User: A loop phenylalanine sits amid the binding site on this target, an anti-sigma factor antagonist from Cyanophyceae.

Target: MSTQILKIYQPATHLLSAADSDDLKGWVHASLQQGVHTLLLDLRNVLFMDSRGLALLLVAHKQAKKMGATLALCGVQEQVLMVLKLSNLHQLFPMYSSPEDYQTSVAS

Starting nanobody: QVQLVESGGGSVQPGESLRLSCQASGRLSSINLVAWYRQAPGKQRELVARIMNDGSTKYGDSAWGRFTISRDNTRNTVYLQMTSLNVEDTAVYYCNGIEVDPGNPLDPTEYWGRGTQVTVSS

Predicted starting complex, target first:
Amino acid sequence: MSTQILKIYQPATHLLSAADSDDLKGWVHASLQQGVHTLLLDLRNVLFMDSRGLALLLVAHKQAKKMGATLALCGVQEQVLMVLKLSNLHQLFPMYSSPEDYQTSVAS
Amino acid sequence: QVQLVESGGGSVQPGESLRLSCQASGRLSSINLVAWYRQAPGKQRELVARIMNDGSTKYGDSAWGRFTISRDNTRNTVYLQMTSLNVEDTAVYYCNGIEVDPGNPLDPTEYWGRGTQVTVSS
């Protein structure tokens, strides 16, 4: 039996933007304080991302890396994926289809 | 620039119906997604329903089967028909819109209305 520290955050609205800043940053900070191994951002409700949302993802990525944790994404949809690929940033984030897919991929 | 204005809220008894309206000041057809959210005191905002420019819809768990979202581009209005209302539906209901400018498709614009109160009590 292994202990796995995973925190999942799911934005409730359809646009990942500056409006998510306080909630996302707070969740990242609190999760890292708990010694999290993986921060999983579930984007199933997120249909669009603007440049400020991309900046939030980059900040969260850098914060996780500094603390030895990984920021992973799941539920990434068409426009969000396009923004990540056009910005050449899609390789920074491990991607899964769902939280269940992530949990399956890391189980023995 | 678009403004979204909600109307149709009010006080009703359990089991009754209401229809909310969200009117856009600009062309509704240019807004790719319109959604209704609600927020009760002390609770997180939750999706009630959304409708895309192509007419496709999605409903939140609490609304499925009871609420219907529809879009009338000629009147620049999105409606939320709510039936079988109960006390747990008491909340401020917000209209939300997301517009993708063809000239800047990777930087969408978001609009929020000020909300309309729905109160269900006997």

How is each candidate judged?

Expert: Against the baseline, the best design so far. Structures and outcomes alike come from comparing computed interfaces, not from measurement. Replacements are all in the nanobody, numbered sequentially rather than by an antibody scheme.

User: What about glutamine in place of both Leu33 and Ile98, and tyrosine in place of Asp107?

Expert: Predicted affinity is far lower, with no reliable pose. Leu33 in CDR1 and Ile98 in CDR3 normally cover target His14 and Phe48, which polar side chains may suit poorly.

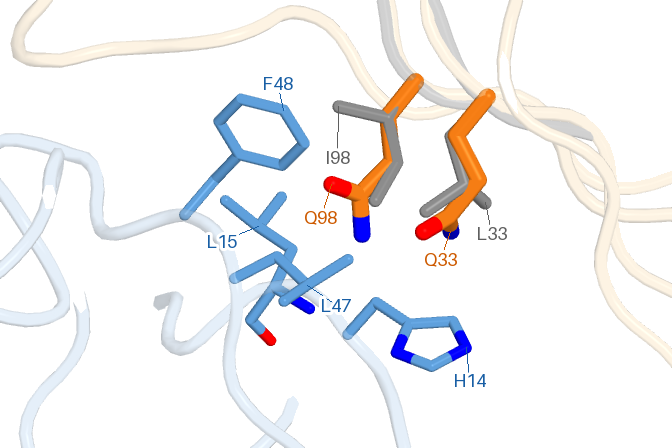
Glutamines (orange) in place of Leu33 and Ile98 (gray), overlaid on the baseline pose by target His14 and Phe48 (blue). The close-ups each come from a single predicted structure, whose polar contacts are dashed; the text counts only contacts that most of the models share.

User: Alanine in place of Ser29, aspartate in place of Ser30, phenylalanine in place of Leu106 and serine in place of Thr109?

Expert: This is expected to be a stronger binder and becomes the baseline. Of these positions, only 106 contacts the target. Phenylalanine keeps leucine's contact with target Val83, reaches Leu86 and forms a backbone hydrogen bond with Ser51, although binder Trp112 leaves target Thr13. The larger ring plausibly covers this hydrophobic helix better, but its effect is not isolated.

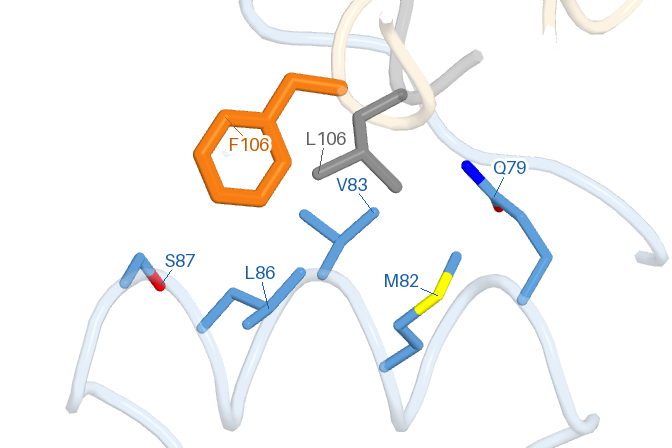
Phenylalanine in place of Leu106, by target Val83 and Leu86.

User: Leucine in place of Gly55?

Expert: It is predicted to be neutral and is not kept. Neither residue at this CDR2 position steadily touches the target.

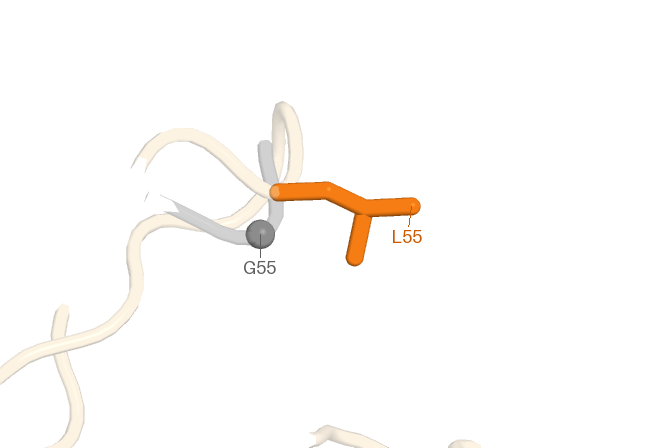
Leucine in place of Gly55, with no target residue nearby.

User: Glycine in place of Pro105, isoleucine in place of Phe106 and leucine in place of Pro108?

Expert: These are predicted to be strongly deleterious, leaving the docking uncertain. Baseline Pro105 meets target Gln79 and Met82, while Pro108 lies against target Leu15 and Phe48 through Asp50. Losing both prolines may loosen CDR3.

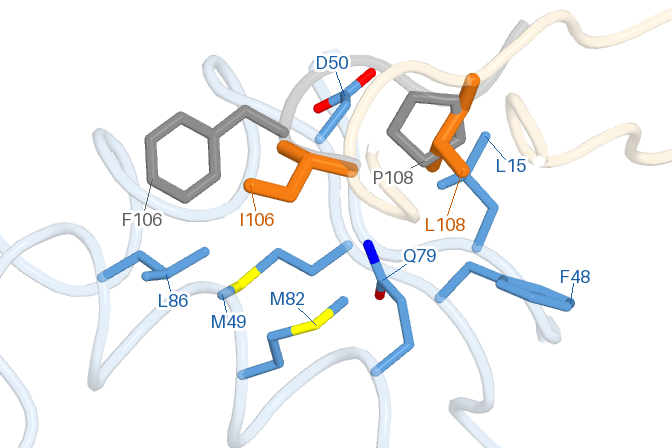
Leucine in place of Pro108 and isoleucine in place of Phe106, by target Phe48 and Leu86.

User: Methionine in place of Leu33, lysine in place of Ile98 and glycine in place of Phe106?

Expert: A much weaker binder is expected, and no dependable complex emerges. Glycine removes the ring covering target Val83 and Leu86, while lysine may bring charge against hydrophobic Leu15 and Phe48.

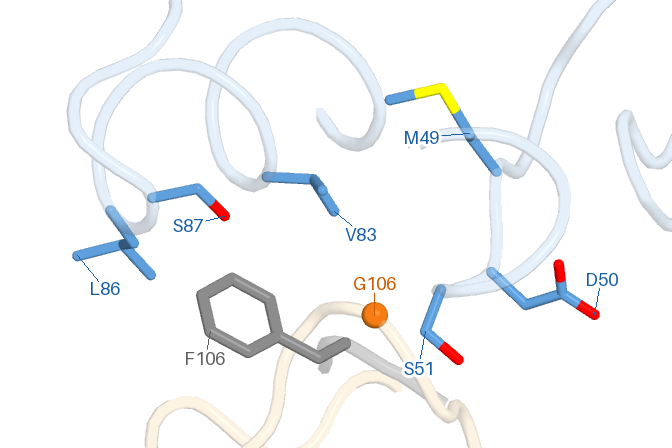
Glycine in place of Phe106, by target Val83 and Leu86.

User: Tryptophan in place of Ile98, leucine in place of Val100, asparagine in place of Pro108 and glutamine in place of Glu110?

Expert: Predicted affinity is much lower, with the placement unresolved. All four original residues touch target Leu15 or Phe48, so added bulk could crowd that patch.

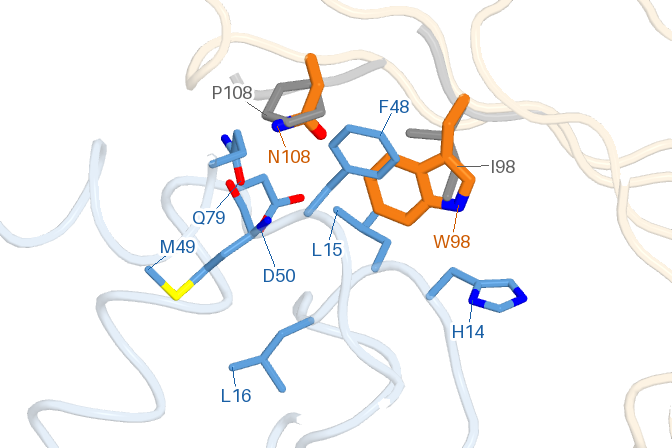
Tryptophan in place of Ile98 and asparagine in place of Pro108, overlaid on the baseline pose by target Leu15 and Phe48.

User: Serine in place of Asn53?

Expert: Predicted affinity is about the same, so the baseline stands. This CDR2 position lacks lasting target contact either way.

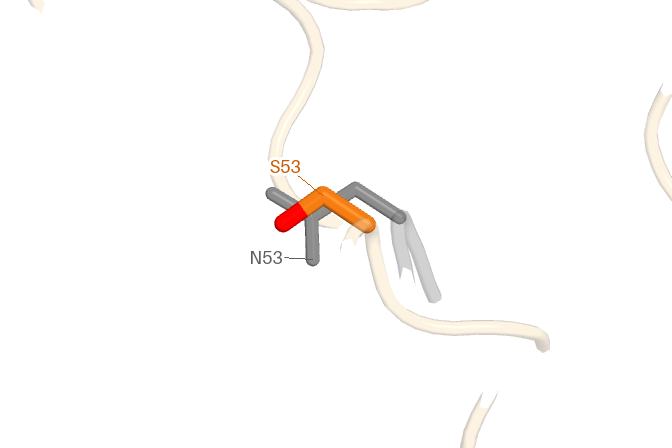
Serine in place of Asn53, with no target residue nearby.

User: Histidine in place of both Arg50 and Phe106, methionine in place of Pro105 and phenylalanine in place of Pro108?

Expert: This candidate is expected to be a far weaker binder, without a convincing pose. It alters the partners of target His14, Phe48 and the Val83 helix together, so no single cause stands out.

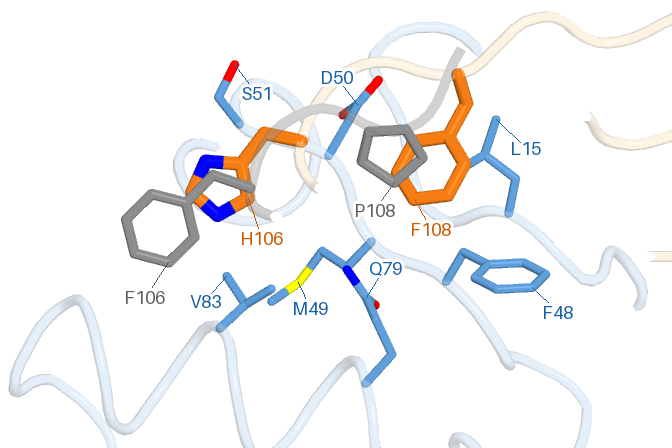
Phenylalanine in place of Pro108 and histidine in place of Phe106, by target Phe48 and Val83.

User: Isoleucine in place of Leu33, tyrosine in place of Pro105 and leucine in place of Phe106?

Expert: The combination is predicted to be highly deleterious, and its contacts cannot be trusted. Leucine may surrender the ring's reach to target Leu86, but the starting design docks with leucine, so the other replacements probably contribute.

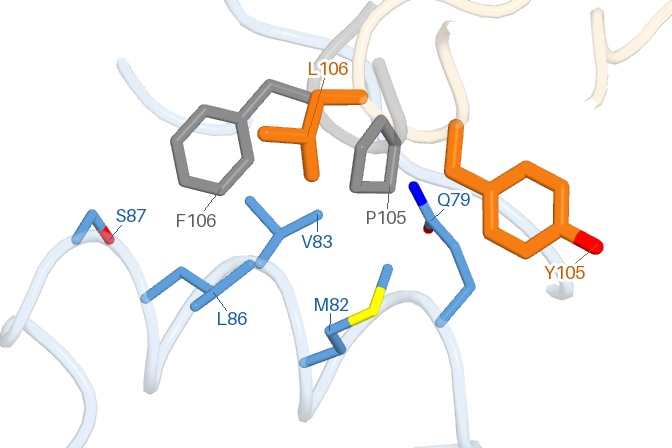
Leucine in place of Phe106 and tyrosine in place of Pro105, by target Met82 and Leu86.

User: Leucine in place of both Asn32 and Val100, and glutamate in place of both Arg50 and Ile98?

Expert: Predicted affinity is far lower, with no settled binding mode. The original residues surround target His14 and Phe48, where burying carboxylates would probably be costly.

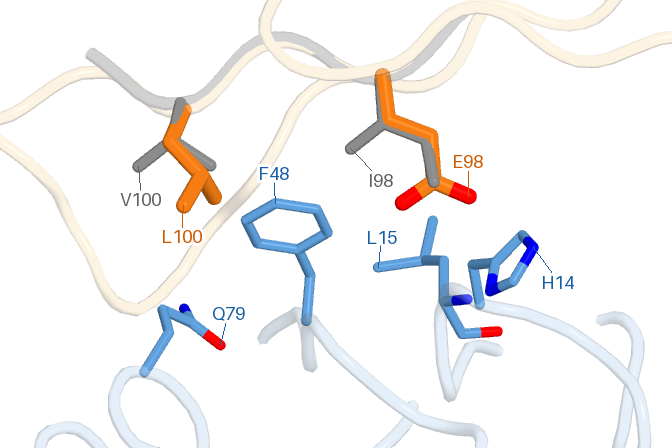
Glutamate in place of Ile98 and leucine in place of Val100, overlaid on the baseline pose by target His14 and Phe48.

User: Isoleucine in place of Leu33, alone?

Expert: That is expected to be a weaker binder. Isoleucine keeps target His14 and Phe48 and adds target Leu47, but binder Met52 loses that same residue, and the binder's own Leu47 loses target His14. Branching nearer the backbone may disturb neighboring packing.

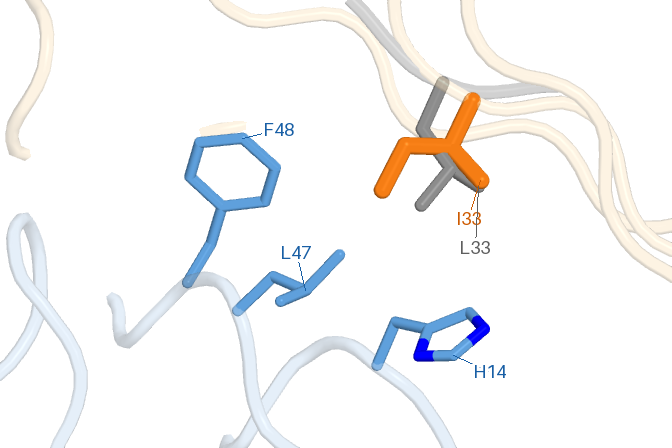
Isoleucine in place of Leu33, by target His14, Leu47 and Phe48.

User: Asparagine in place of Ile98, tryptophan in place of Phe106 and isoleucine in place of Pro108?

Expert: Together they are predicted to be severely deleterious, giving no credible pose. Asparagine may cover target Leu15 and Phe48 poorly, and the two larger side chains may not fit.

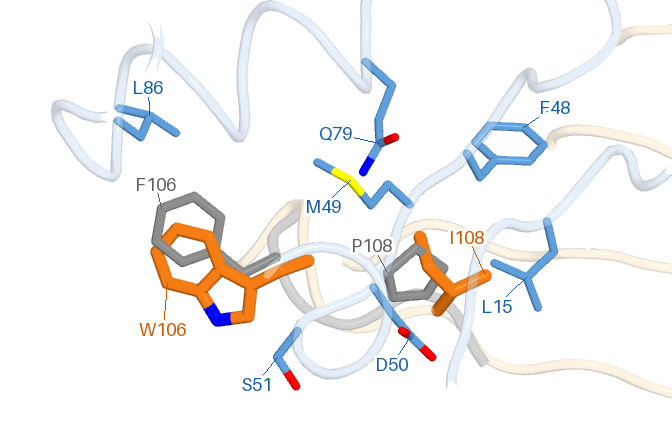
Tryptophan in place of Phe106 and isoleucine in place of Pro108, by target Phe48 and Leu86.

User: Tyrosine in place of Phe106?

Expert: This is predicted to be neutral, and phenylalanine stays. Tyrosine retains target Leu86 but loses the Val83 contact and Ser51 hydrogen bond, suggesting that a ring against Leu86 supplies much of this position's value.

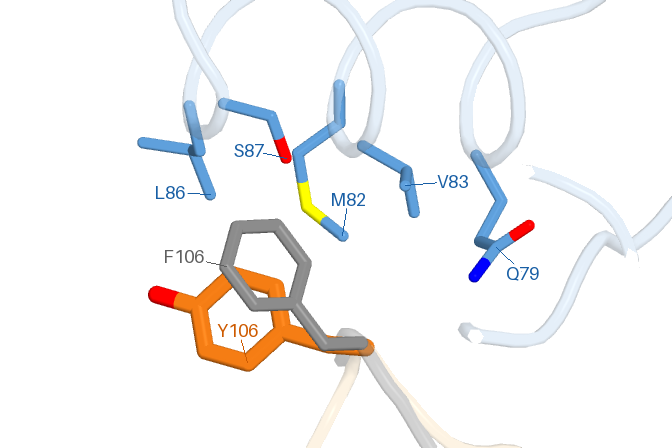
Tyrosine in place of Phe106, by target Val83 and Leu86.

User: Glutamine in place of Met52, and arginine in place of both Glu99 and Asp107?

Expert: Predicted affinity is higher, and all three enter the baseline. Gln52 still rests on target Leu47, and position 99 remains without steady contact. Arg107 only grazes target Asp50, but may relieve the aspartate's repulsion there. Elsewhere, binder Arg50 gains a hydrogen bond to target His14, while binder Asn32 and Leu33 gain packing with target Phe48 and Leu47, respectively. No replacement can be credited alone.

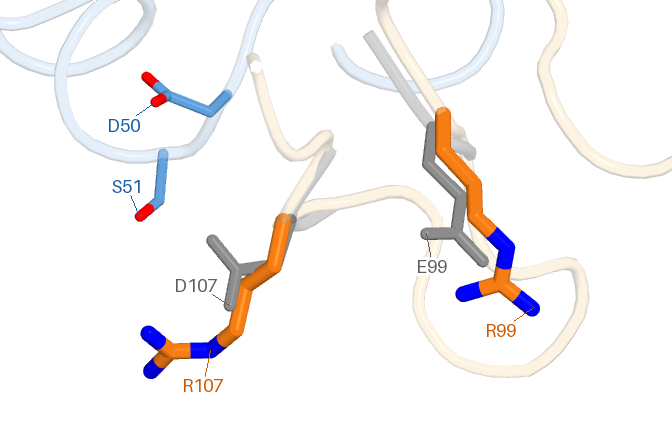
Arginines in place of Asp107 and Glu99, with target Asp50 and Ser51.

User: Alanine in place of Pro108?

Expert: It is predicted to be beneficial and is carried forward. Alanine keeps target Leu15 but gives up Phe48, Met49 and Asp50, while binder Pro105 shifts from target Met82 to Leu86. The contacts alone do not explain the gain; a smaller residue may let CDR3 settle better.

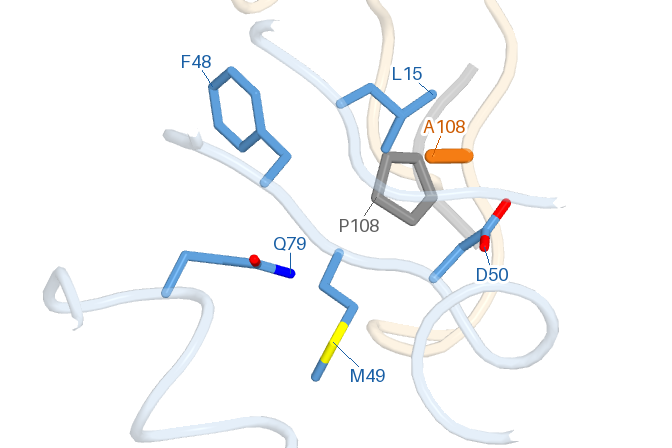
Alanine in place of Pro108, by target Leu15 and Phe48.

User: Phenylalanine in place of Gln52, leucine in place of Phe106 and proline in place of Ala108?

Expert: A far weaker binder is expected. Phe52 only brushes target Leu47, Leu106 loses target Leu86 and Ser87, and the hydrogen bonds to target Ser51 and His14 disappear. Proline regains target Phe48 and Asp50, yet reverses a favorable replacement.

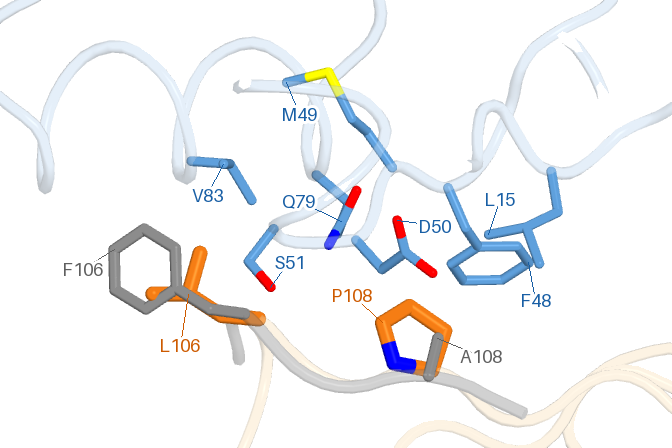
Leucine in place of Phe106 and proline in place of Ala108, by target Phe48, Asp50 and Val83.

User: Tyrosine in place of Asn32?

Expert: Predicted affinity is much lower, and the pose becomes unreliable. Asn32 in CDR1 lies against target Phe48, where there is probably no room for another ring.

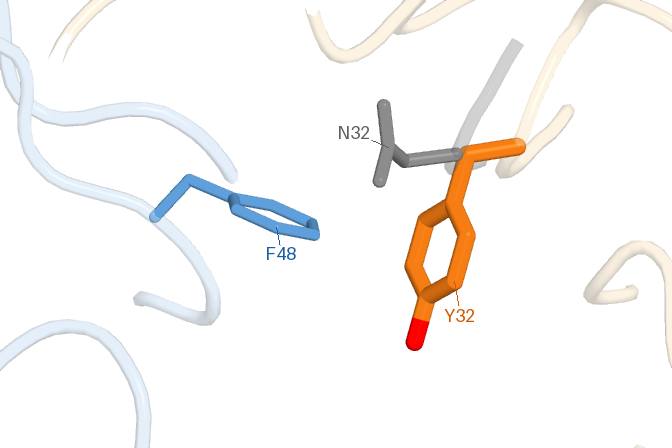
Tyrosine in place of Asn32, by target Phe48.

User: Isoleucine in place of Pro105?

Expert: It is predicted to be neutral, so proline remains. Isoleucine trades target Leu86 for Gln79, Met82 and Val83, with a backbone hydrogen bond to Gln79, apparently an even exchange.

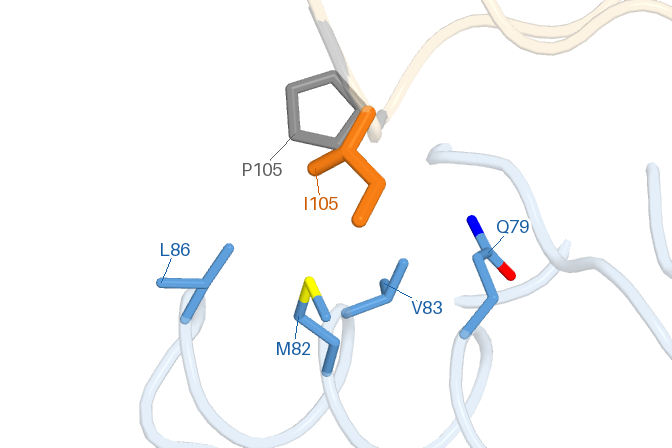
Isoleucine in place of Pro105, by target Gln79, Met82 and Val83.

User: Which design is best overall?

Expert: The one carrying Ala29, Asp30, Gln52, Arg99, Phe106, Arg107, Ala108 and Ser109. Its interface is confidently modelled, and its predicted affinity is far higher than the start's.

Its sequence: QVQLVESGGGSVQPGESLRLSCQASGRLADINLVAWYRQAPGKQRELVARIQNDGSTKYGDSAWGRFTISRDNTRNTVYLQMTSLNVEDTAVYYCNGIRVDPGNPFRASEYWGRGTQVTVSS

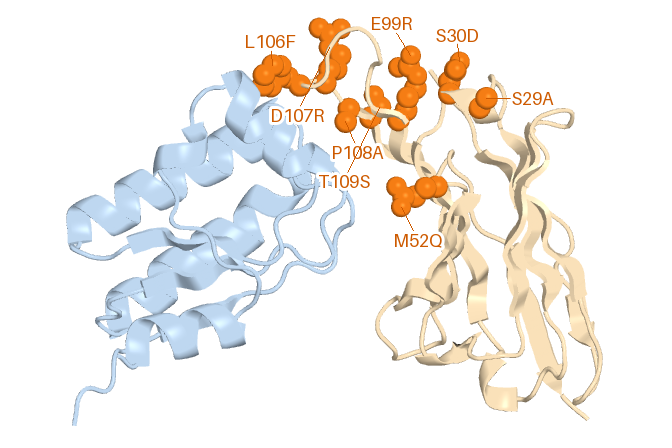
The final complex, with the target pale blue, the binder pale orange and the changed side chains as orange spheres.

User: What does this target want from a binder?

Expert: The predictions favor covering two patches. For target His14, Leu15, Leu47 and Phe48, the binder offers aliphatic Leu33, Ile98 and Val100, compact Asn32 and small Ala108, with Tyr37 and Arg50 hydrogen bonding to His14. For the target helix bearing Val83 and Leu86, they favor phenylalanine or tyrosine at binder position 106, beside proline or isoleucine at 105. Avoiding negative charge near target Asp50 may also help.

They disfavor a bulky ring at 32 and isoleucine at 33. Polar or charged residues at 98, large ones at 108 and loss of the ring at 106 also look unfavorable, though that evidence comes only from combined replacements.